A tryptophan in a loop of the target, a bacterial 4Fe-4S ferredoxin, was the landmark of this binding site. It formed a nonpolar patch with a leucine and an alanine from a nearby helix, while arginines and histidines made other parts of the site polar. The binder was a 126-residue nanobody. All structures here were computed, and each verdict reflects a prediction about the interface rather than a measurement of affinity.

Target sequence: MSEPEEKRSAPKGASVSRRTFALGAVGACAVVGLGGVKYLPSQTLCRPPGGQDEEQLVAGCVHCEKCREVCPHNAIAPAHIEQGILNARTPRMNFKSGWCDFCENEPGGPKCIAVCPTHALTEVDPTAVIIGIAELNRDWCLAAKGMGCHECVDVCTYEALELGYDNVPVVDADACNGCGACELACISLSAGSITTGATDRAIVVKPTEEAGA

Starting nanobody: EVQLVESGGGLVQPGGSLRLSCAASGFTFTNNDFIHWVRRAPGKGEELVARLNLQLGSTYYADSVKGRFTISADISKNTAYLQMNSLRVEDTAVYYCARAVVIDDEDDFDVEEFHWGQGTLVTVSS

Numbering runs sequentially along each chain and follows no antibody scheme. At the start, the binder's CDR2 loop covered the target's Trp99, Leu184 and Ala185, while its acidic CDR3 reached the target's His80, Arg92 and Arg201. Each variant was made from, and compared with, the best design so far, called the baseline.

## Variant 1: CDR1 and CDR3

In p.Asn32Arg + p.Phe109Tyr, the binder exchanged an asparagine that grazed target Asn74 and Ser97, and a phenylalanine that lay against target His80 and Gln83. Predicted affinity was essentially unchanged, so neither substitution was kept. Binder Arg32 hydrogen-bonded to target Asn74, while Tyr109 retained only the histidine contact. A gain and a loss may have cancelled.

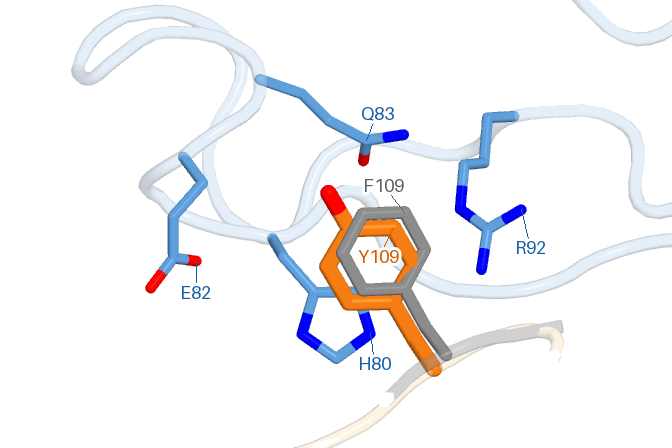
The p.Phe109Tyr substitution, with the old side chain gray, the new one orange, and target His80, Glu82, Gln83 and Arg92 blue. Only one of the repeated predictions is pictured each time, with dashes for its possible hydrogen bonds; the text goes by what most predictions agree on, which may be fewer bonds.

## Variant 2: proline at 109

Next, p.Phe109Pro removed the same aromatic ring from target His80 and Gln83. It was predicted to be tolerated, and the baseline stood. Proline still touched His80, and elsewhere binder Val38 met target Ile194 and binder Asp104 formed a salt bridge with target Arg68. An aromatic side chain was apparently optional here.

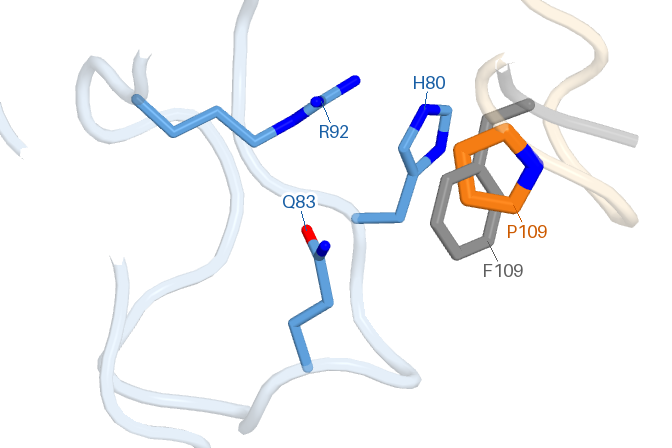
The p.Phe109Pro substitution beside target His80, Gln83 and Arg92.

## Variant 3: glutamate at 56

With p.Leu56Glu, a charge replaced the CDR2 leucine resting on target Trp99, Leu184 and Ala185. By the model, this variant was about as likely to bind, and it was not adopted. However, the nanobody took a different pose, in which Glu56 had no consistent partner. The tie therefore gave no evidence that the patch accepted charge.

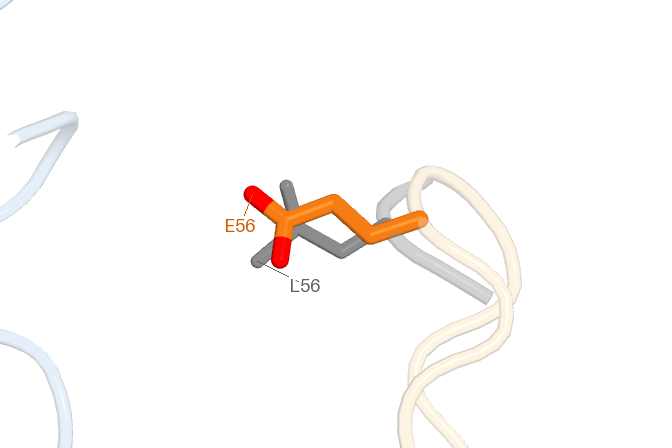
The p.Leu56Glu substitution, with the old binder laid onto the new pose and no target residue near enough to draw.

## Variant 4: asparagine at 106

The substitution p.Glu106Asn neutralized a CDR3 residue that only brushed target Glu82. The modelled interface deteriorated, and glutamate stayed. No reliable pose emerged, and so faint a contact did not explain the loss, although the acid may have offered longer-range attraction to the target's arginines.

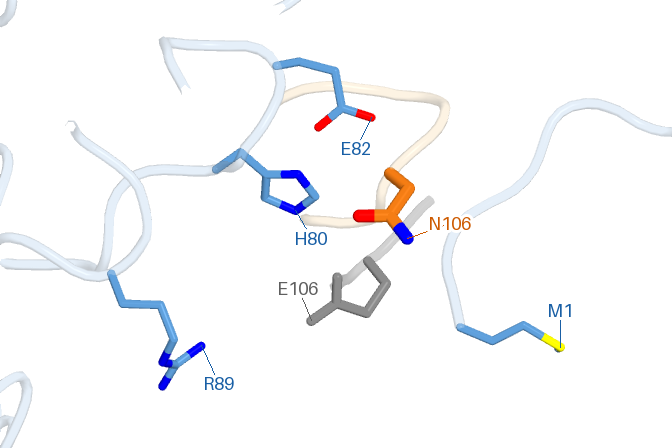
The p.Glu106Asn substitution with target His80, Glu82 and Arg89.

## Variant 5: tryptophan at 51

In CDR2, p.Arg51Trp replaced an arginine that hydrogen-bonded to the backbone of target Ala185, leaned on Ile187 and sat near the like-charged Arg201. Predicted affinity was lower, so the binder kept its arginine. The model could not place this variant with confidence. Losing the hydrogen bond and fitting a rigid ring probably outweighed any relief from repulsion.

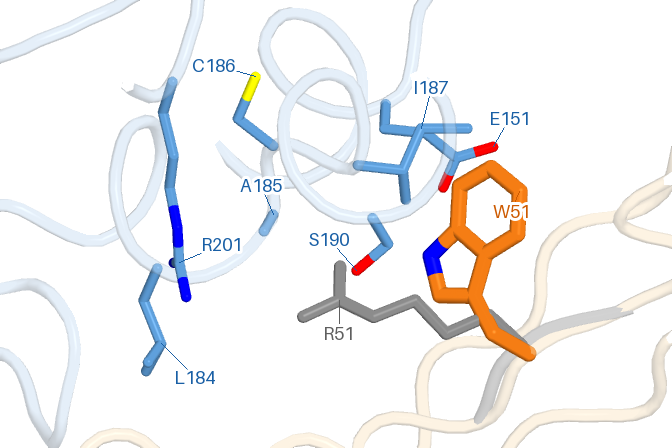
The p.Arg51Trp variant laid onto the earlier pose, near target Glu151, Ala185, Ile187 and Arg201.

## Variant 6: tyrosine at 56

Through p.Leu56Tyr, an aromatic ring took the place of the leucine on target Trp99, Leu184 and Ala185. The substitution was predicted to be tolerated, leaving the baseline in place. Again the pose changed, and the new side chain made no lasting target contact. Tyrosine, like glutamate, seemed unable to take over leucine's role.

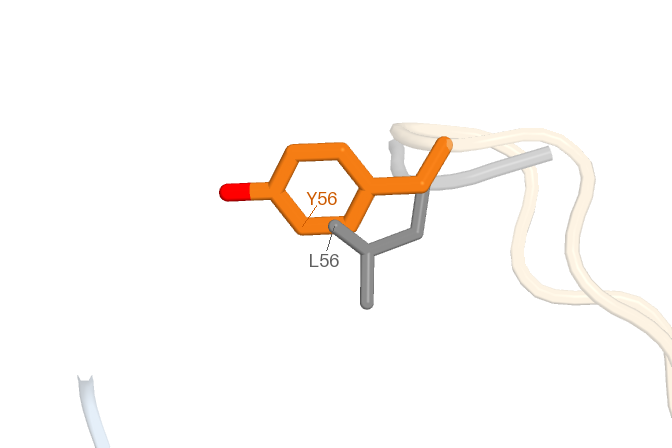
The p.Leu56Tyr substitution, with the old binder laid onto the new pose and no target residue within drawing range.

## Variant 7: positions 32 and 104

The pair p.Asn32Gln + p.Asp104Leu lengthened the binder residue skimming target Asn74 and Ser97, and removed a CDR3 acid that hydrogen-bonded to target His80 and formed a salt bridge with Arg92. The modelled interface improved, and both substitutions entered the baseline.

In a shifted pose, binder Gln32 lay against target Asn74, and binder Leu104 against target Ala77 and Pro78. Binder Asp108 gained contact with target Pro78 and a salt bridge to Arg89, while binder Glu112 lost its bridge to target Arg201. Leucine plausibly suited that nonpolar stretch of strand, but this variant could not apportion the credit.

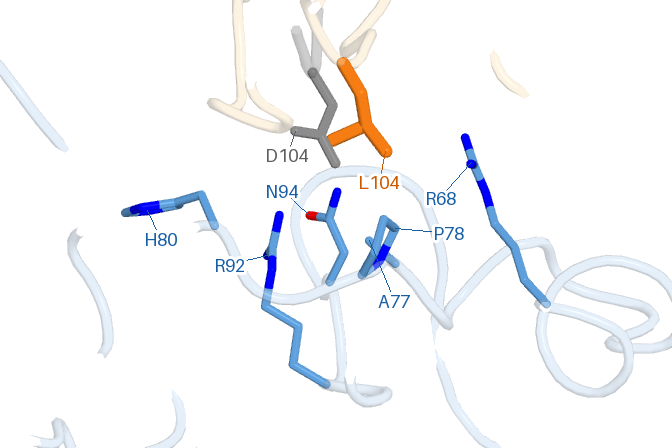
The p.Asp104Leu substitution among target Ala77, Pro78, His80 and Arg92.

## Variant 8: positions 104 and 110

In p.Leu104Asp + p.Asp110Val, the binder gave up the leucine on target Ala77 and Pro78, along with an aspartate that paired with target Arg92 and hydrogen-bonded to Asn94. Predicted affinity was far lower, and both substitutions were discarded. There was no dependable pose to inspect. Removing a nonpolar contact and a charged anchor together was the likely cause.

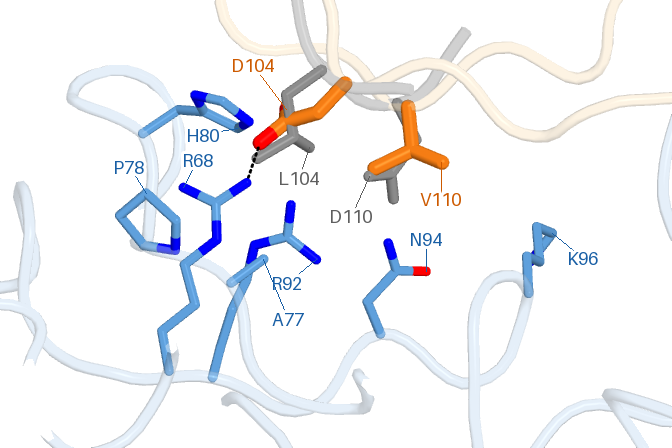
The p.Leu104Asp + p.Asp110Val substitutions with target Ala77, Pro78, Arg92 and Asn94.

## Variant 9: alanine at 114

Late in CDR3, p.Phe114Ala cut away a ring that touched target Ile194 in this baseline. The variant was less likely to bind, by the model, and was dropped. Its placement was uncertain, but a methyl group presumably could not cover the same nonpolar surface.

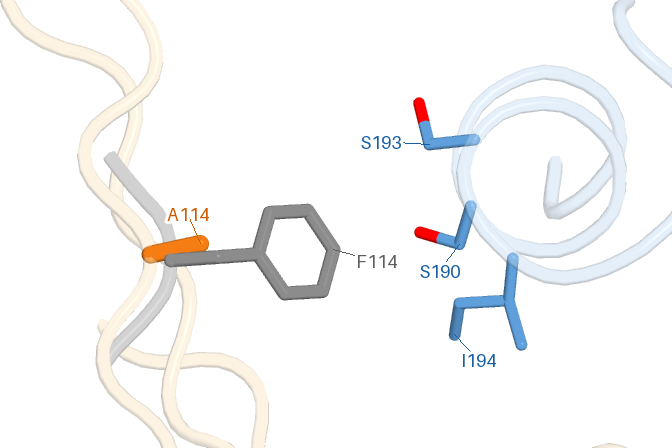
The p.Phe114Ala variant laid onto the earlier pose, beside target Ser190, Ser193 and Ile194.

## Variant 10: alanine at 102

The substitution p.Val102Ala trimmed the CDR3 residue lying against target Lys96. It was predicted to be damaging, so valine remained. No convincing pose was found. Lysine has a long hydrocarbon stem beneath its charge, which valine may have covered better than alanine could.

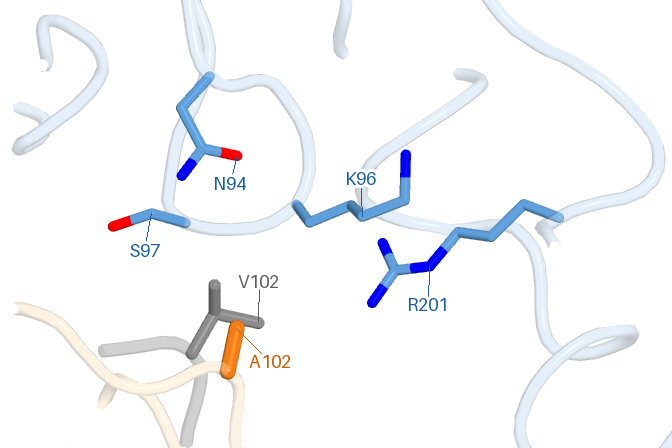
The p.Val102Ala substitution near target Asn94, Lys96, Ser97 and Arg201.

## Variant 11: tryptophan at 56

With p.Leu56Trp, the largest side chain replaced the leucine contacting target Trp99, Leu184 and Ala185. The modelled interface deteriorated sharply, and the baseline held. This time the model settled on no clear pose. All three replacements were consistent with a patch that suited a compact aliphatic group, although the earlier two, on a different baseline, had found alternative poses.

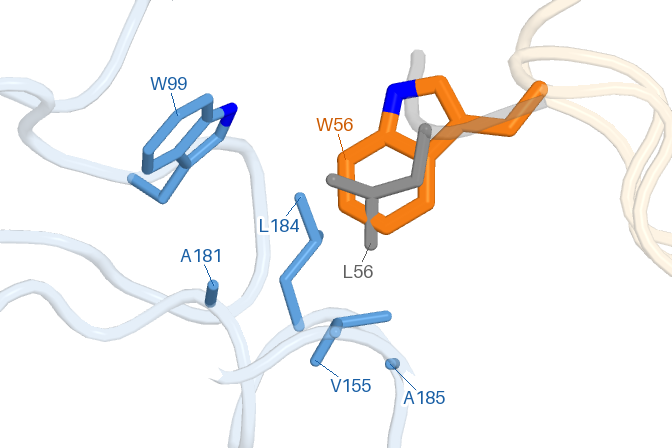
The p.Leu56Trp substitution with target Trp99, Val155, Ala181, Leu184 and Ala185.

## Variant 12: methionine at 34

In CDR1, p.Phe34Met exchanged a ring resting on target Leu184 for a flexible nonpolar chain. Predicted affinity was higher, and the variant became the baseline. Methionine touched the same leucine, while binder Arg51 no longer sat close to target Arg201. An easier fit or reduced repulsion could have contributed.

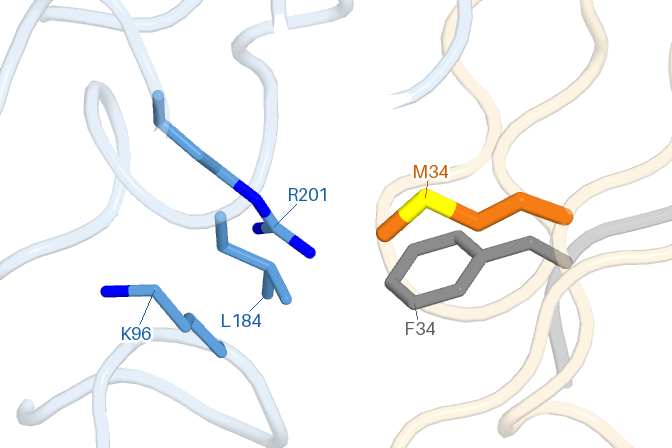
The p.Phe34Met substitution beside target Lys96, Leu184 and Arg201.

## Variant 13: valine at 53

The substitution p.Asn53Val removed a CDR2 amide that hydrogen-bonded to the backbone of target Leu184. It was predicted to be advantageous and was carried forward. Valine nestled against that leucine, suggesting that nonpolar contact served better than the hydrogen bond.

Other contacts moved too. Binder Gln55 traded a hydrogen bond to the backbone of target Ser97 for one to that of His73, and gained contact with Gly98. Binder Arg51 lost a bond to the backbone of target Cys186 and approached Arg201 again, while binder Val38 left target Ile194.

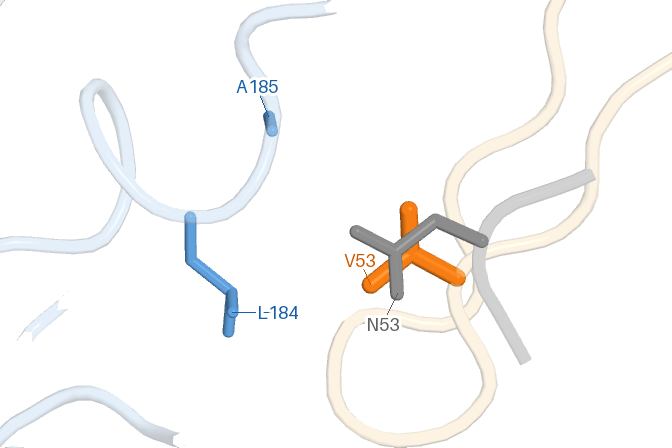
The p.Asn53Val substitution next to target Leu184 and Ala185.

## Variant 14: asparagine at 32

The reversion p.Gln32Asn shortened a side chain that now hydrogen-bonded to target Asn74 and Ser97. The modelled interface held level, and glutamine was retained. Asparagine still touched target Asn74 and bonded to the backbones of His73 and Ser97, while binder Asp108 added a backbone hydrogen bond with target Arg92. Since either amide served, binder Leu104 probably accounted for the gain in variant 7, though the baseline had since changed.

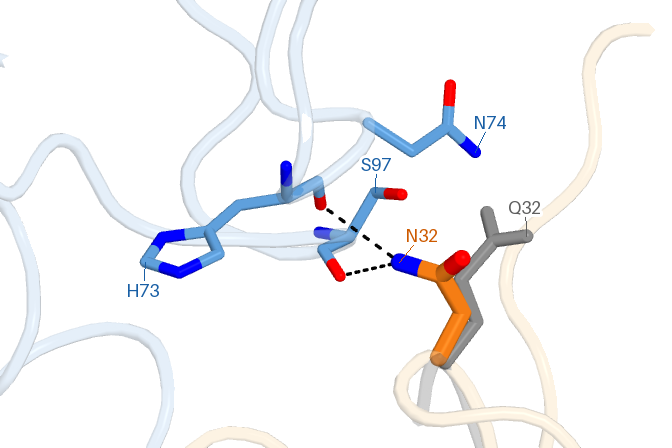
The p.Gln32Asn substitution with target His73, Asn74 and Ser97.

## Variant 15: tyrosine at 55

In p.Gln55Tyr, a ring replaced the CDR2 glutamine that hydrogen-bonded to the backbones of target His73 and Trp99 and also touched Gly98 and Leu184. By the model, the variant was much less likely to bind, and it was set aside. It yielded no trustworthy pose. A slender amide can donate and accept hydrogen bonds in a geometry that tyrosine probably could not reproduce.

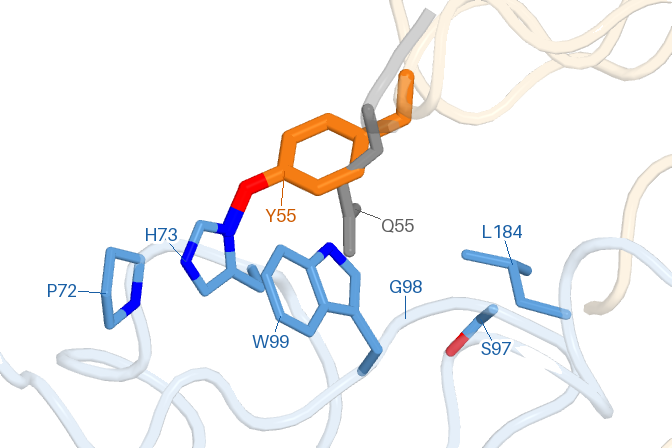
The p.Gln55Tyr substitution among target His73, Gly98, Trp99 and Leu184.

## Variant 16: phenylalanine at 55, asparagine at 108

The pair p.Gln55Phe + p.Asp108Asn altered the glutamine between target His73 and Trp99, plus the CDR3 aspartate that touched target Pro78 and His80 and paired with Arg89. Together they were predicted to be severely damaging, and neither was kept. The pose was unresolved. Phenylalanine's side chain lacks hydrogen-bonding groups and asparagine lacks charge, so either could have been responsible.

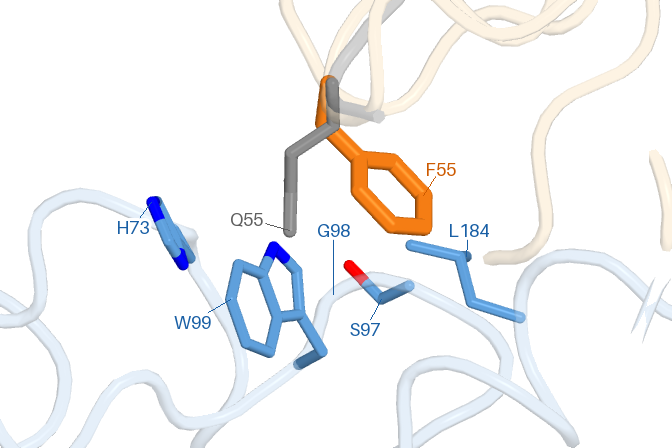
The p.Gln55Phe substitution laid onto the earlier pose, with target His73, Gly98, Trp99 and Leu184.

## Variant 17: arginines at 55 and 108

With p.Gln55Arg + p.Asp108Arg, positive charges replaced both the amide bonded to target His73 and Trp99 and the acid paired with target Arg89. Predicted affinity was much lower, and the baseline was unchanged. No contacts could be assigned reliably. Binder Arg55 may have been too long, and binder Arg108 may have repelled target Arg89, but their effects were not separated.

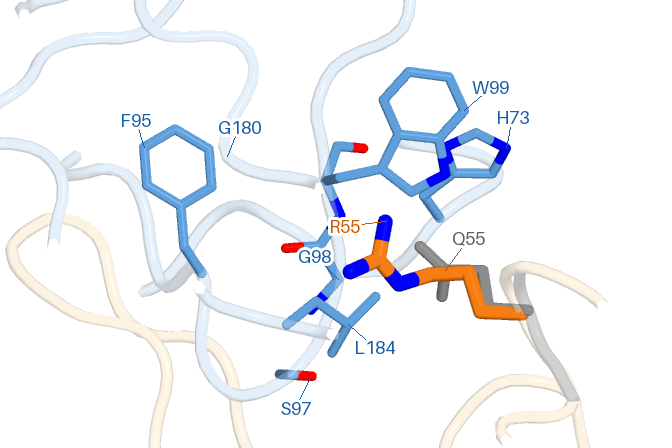
The p.Gln55Arg substitution laid onto the earlier pose, near target His73, Phe95, Trp99 and Leu184.

The best design overall was variant 13, carrying p.Asn32Gln + p.Phe34Met + p.Asn53Val + p.Asp104Leu. By the model, it was far more likely to bind than the starting nanobody, although confidence in its interface was only moderate.

Final nanobody: EVQLVESGGGLVQPGGSLRLSCAASGFTFTNQDMIHWVRRAPGKGEELVARLVLQLGSTYYADSVKGRFTISADISKNTAYLQMNSLRVEDTAVYYCARAVVILDEDDFDVEEFHWGQGTLVTVSS

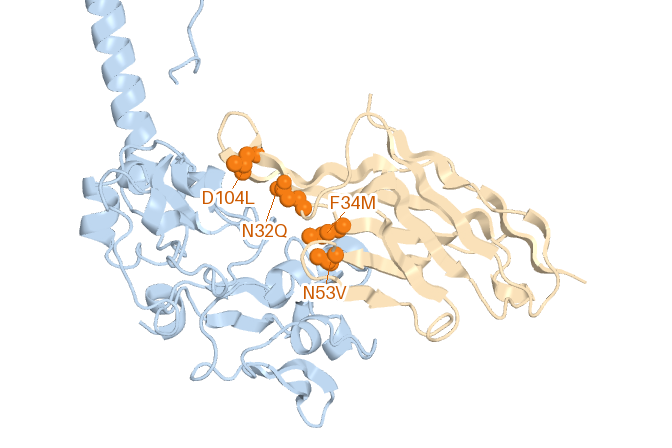
The whole final complex, with the target pale blue, the binder pale orange and the side chains that differ from the start as orange spheres.

Against this target, the predictions favored moderately sized nonpolar side chains around its Trp99, Leu184 and Ala185: valine at binder position 53 and leucine at 56. Methionine was preferred to phenylalanine at 34, though it was not among the final contacts. Beside that patch, they favored hydrogen bonds to the target backbone from binder Gln55 and Arg51, with either amide at 32.

In CDR3, the favored pattern placed binder Leu104 on target Ala77 and Pro78, binder Val102 on target Lys96, and acids at binder positions 108 and 110 opposite target Arg89 and Arg92. Those acids were changed only in double substitutions, so their individual worth remained uncertain. Binder position 109 was more permissive.

The predictions argued against aromatic residues at binder positions 51 and 55, bulk or charge at 56 if the pose was to be preserved, alanine at 102 or 114, and loss of the acids at 106, 108 and 110.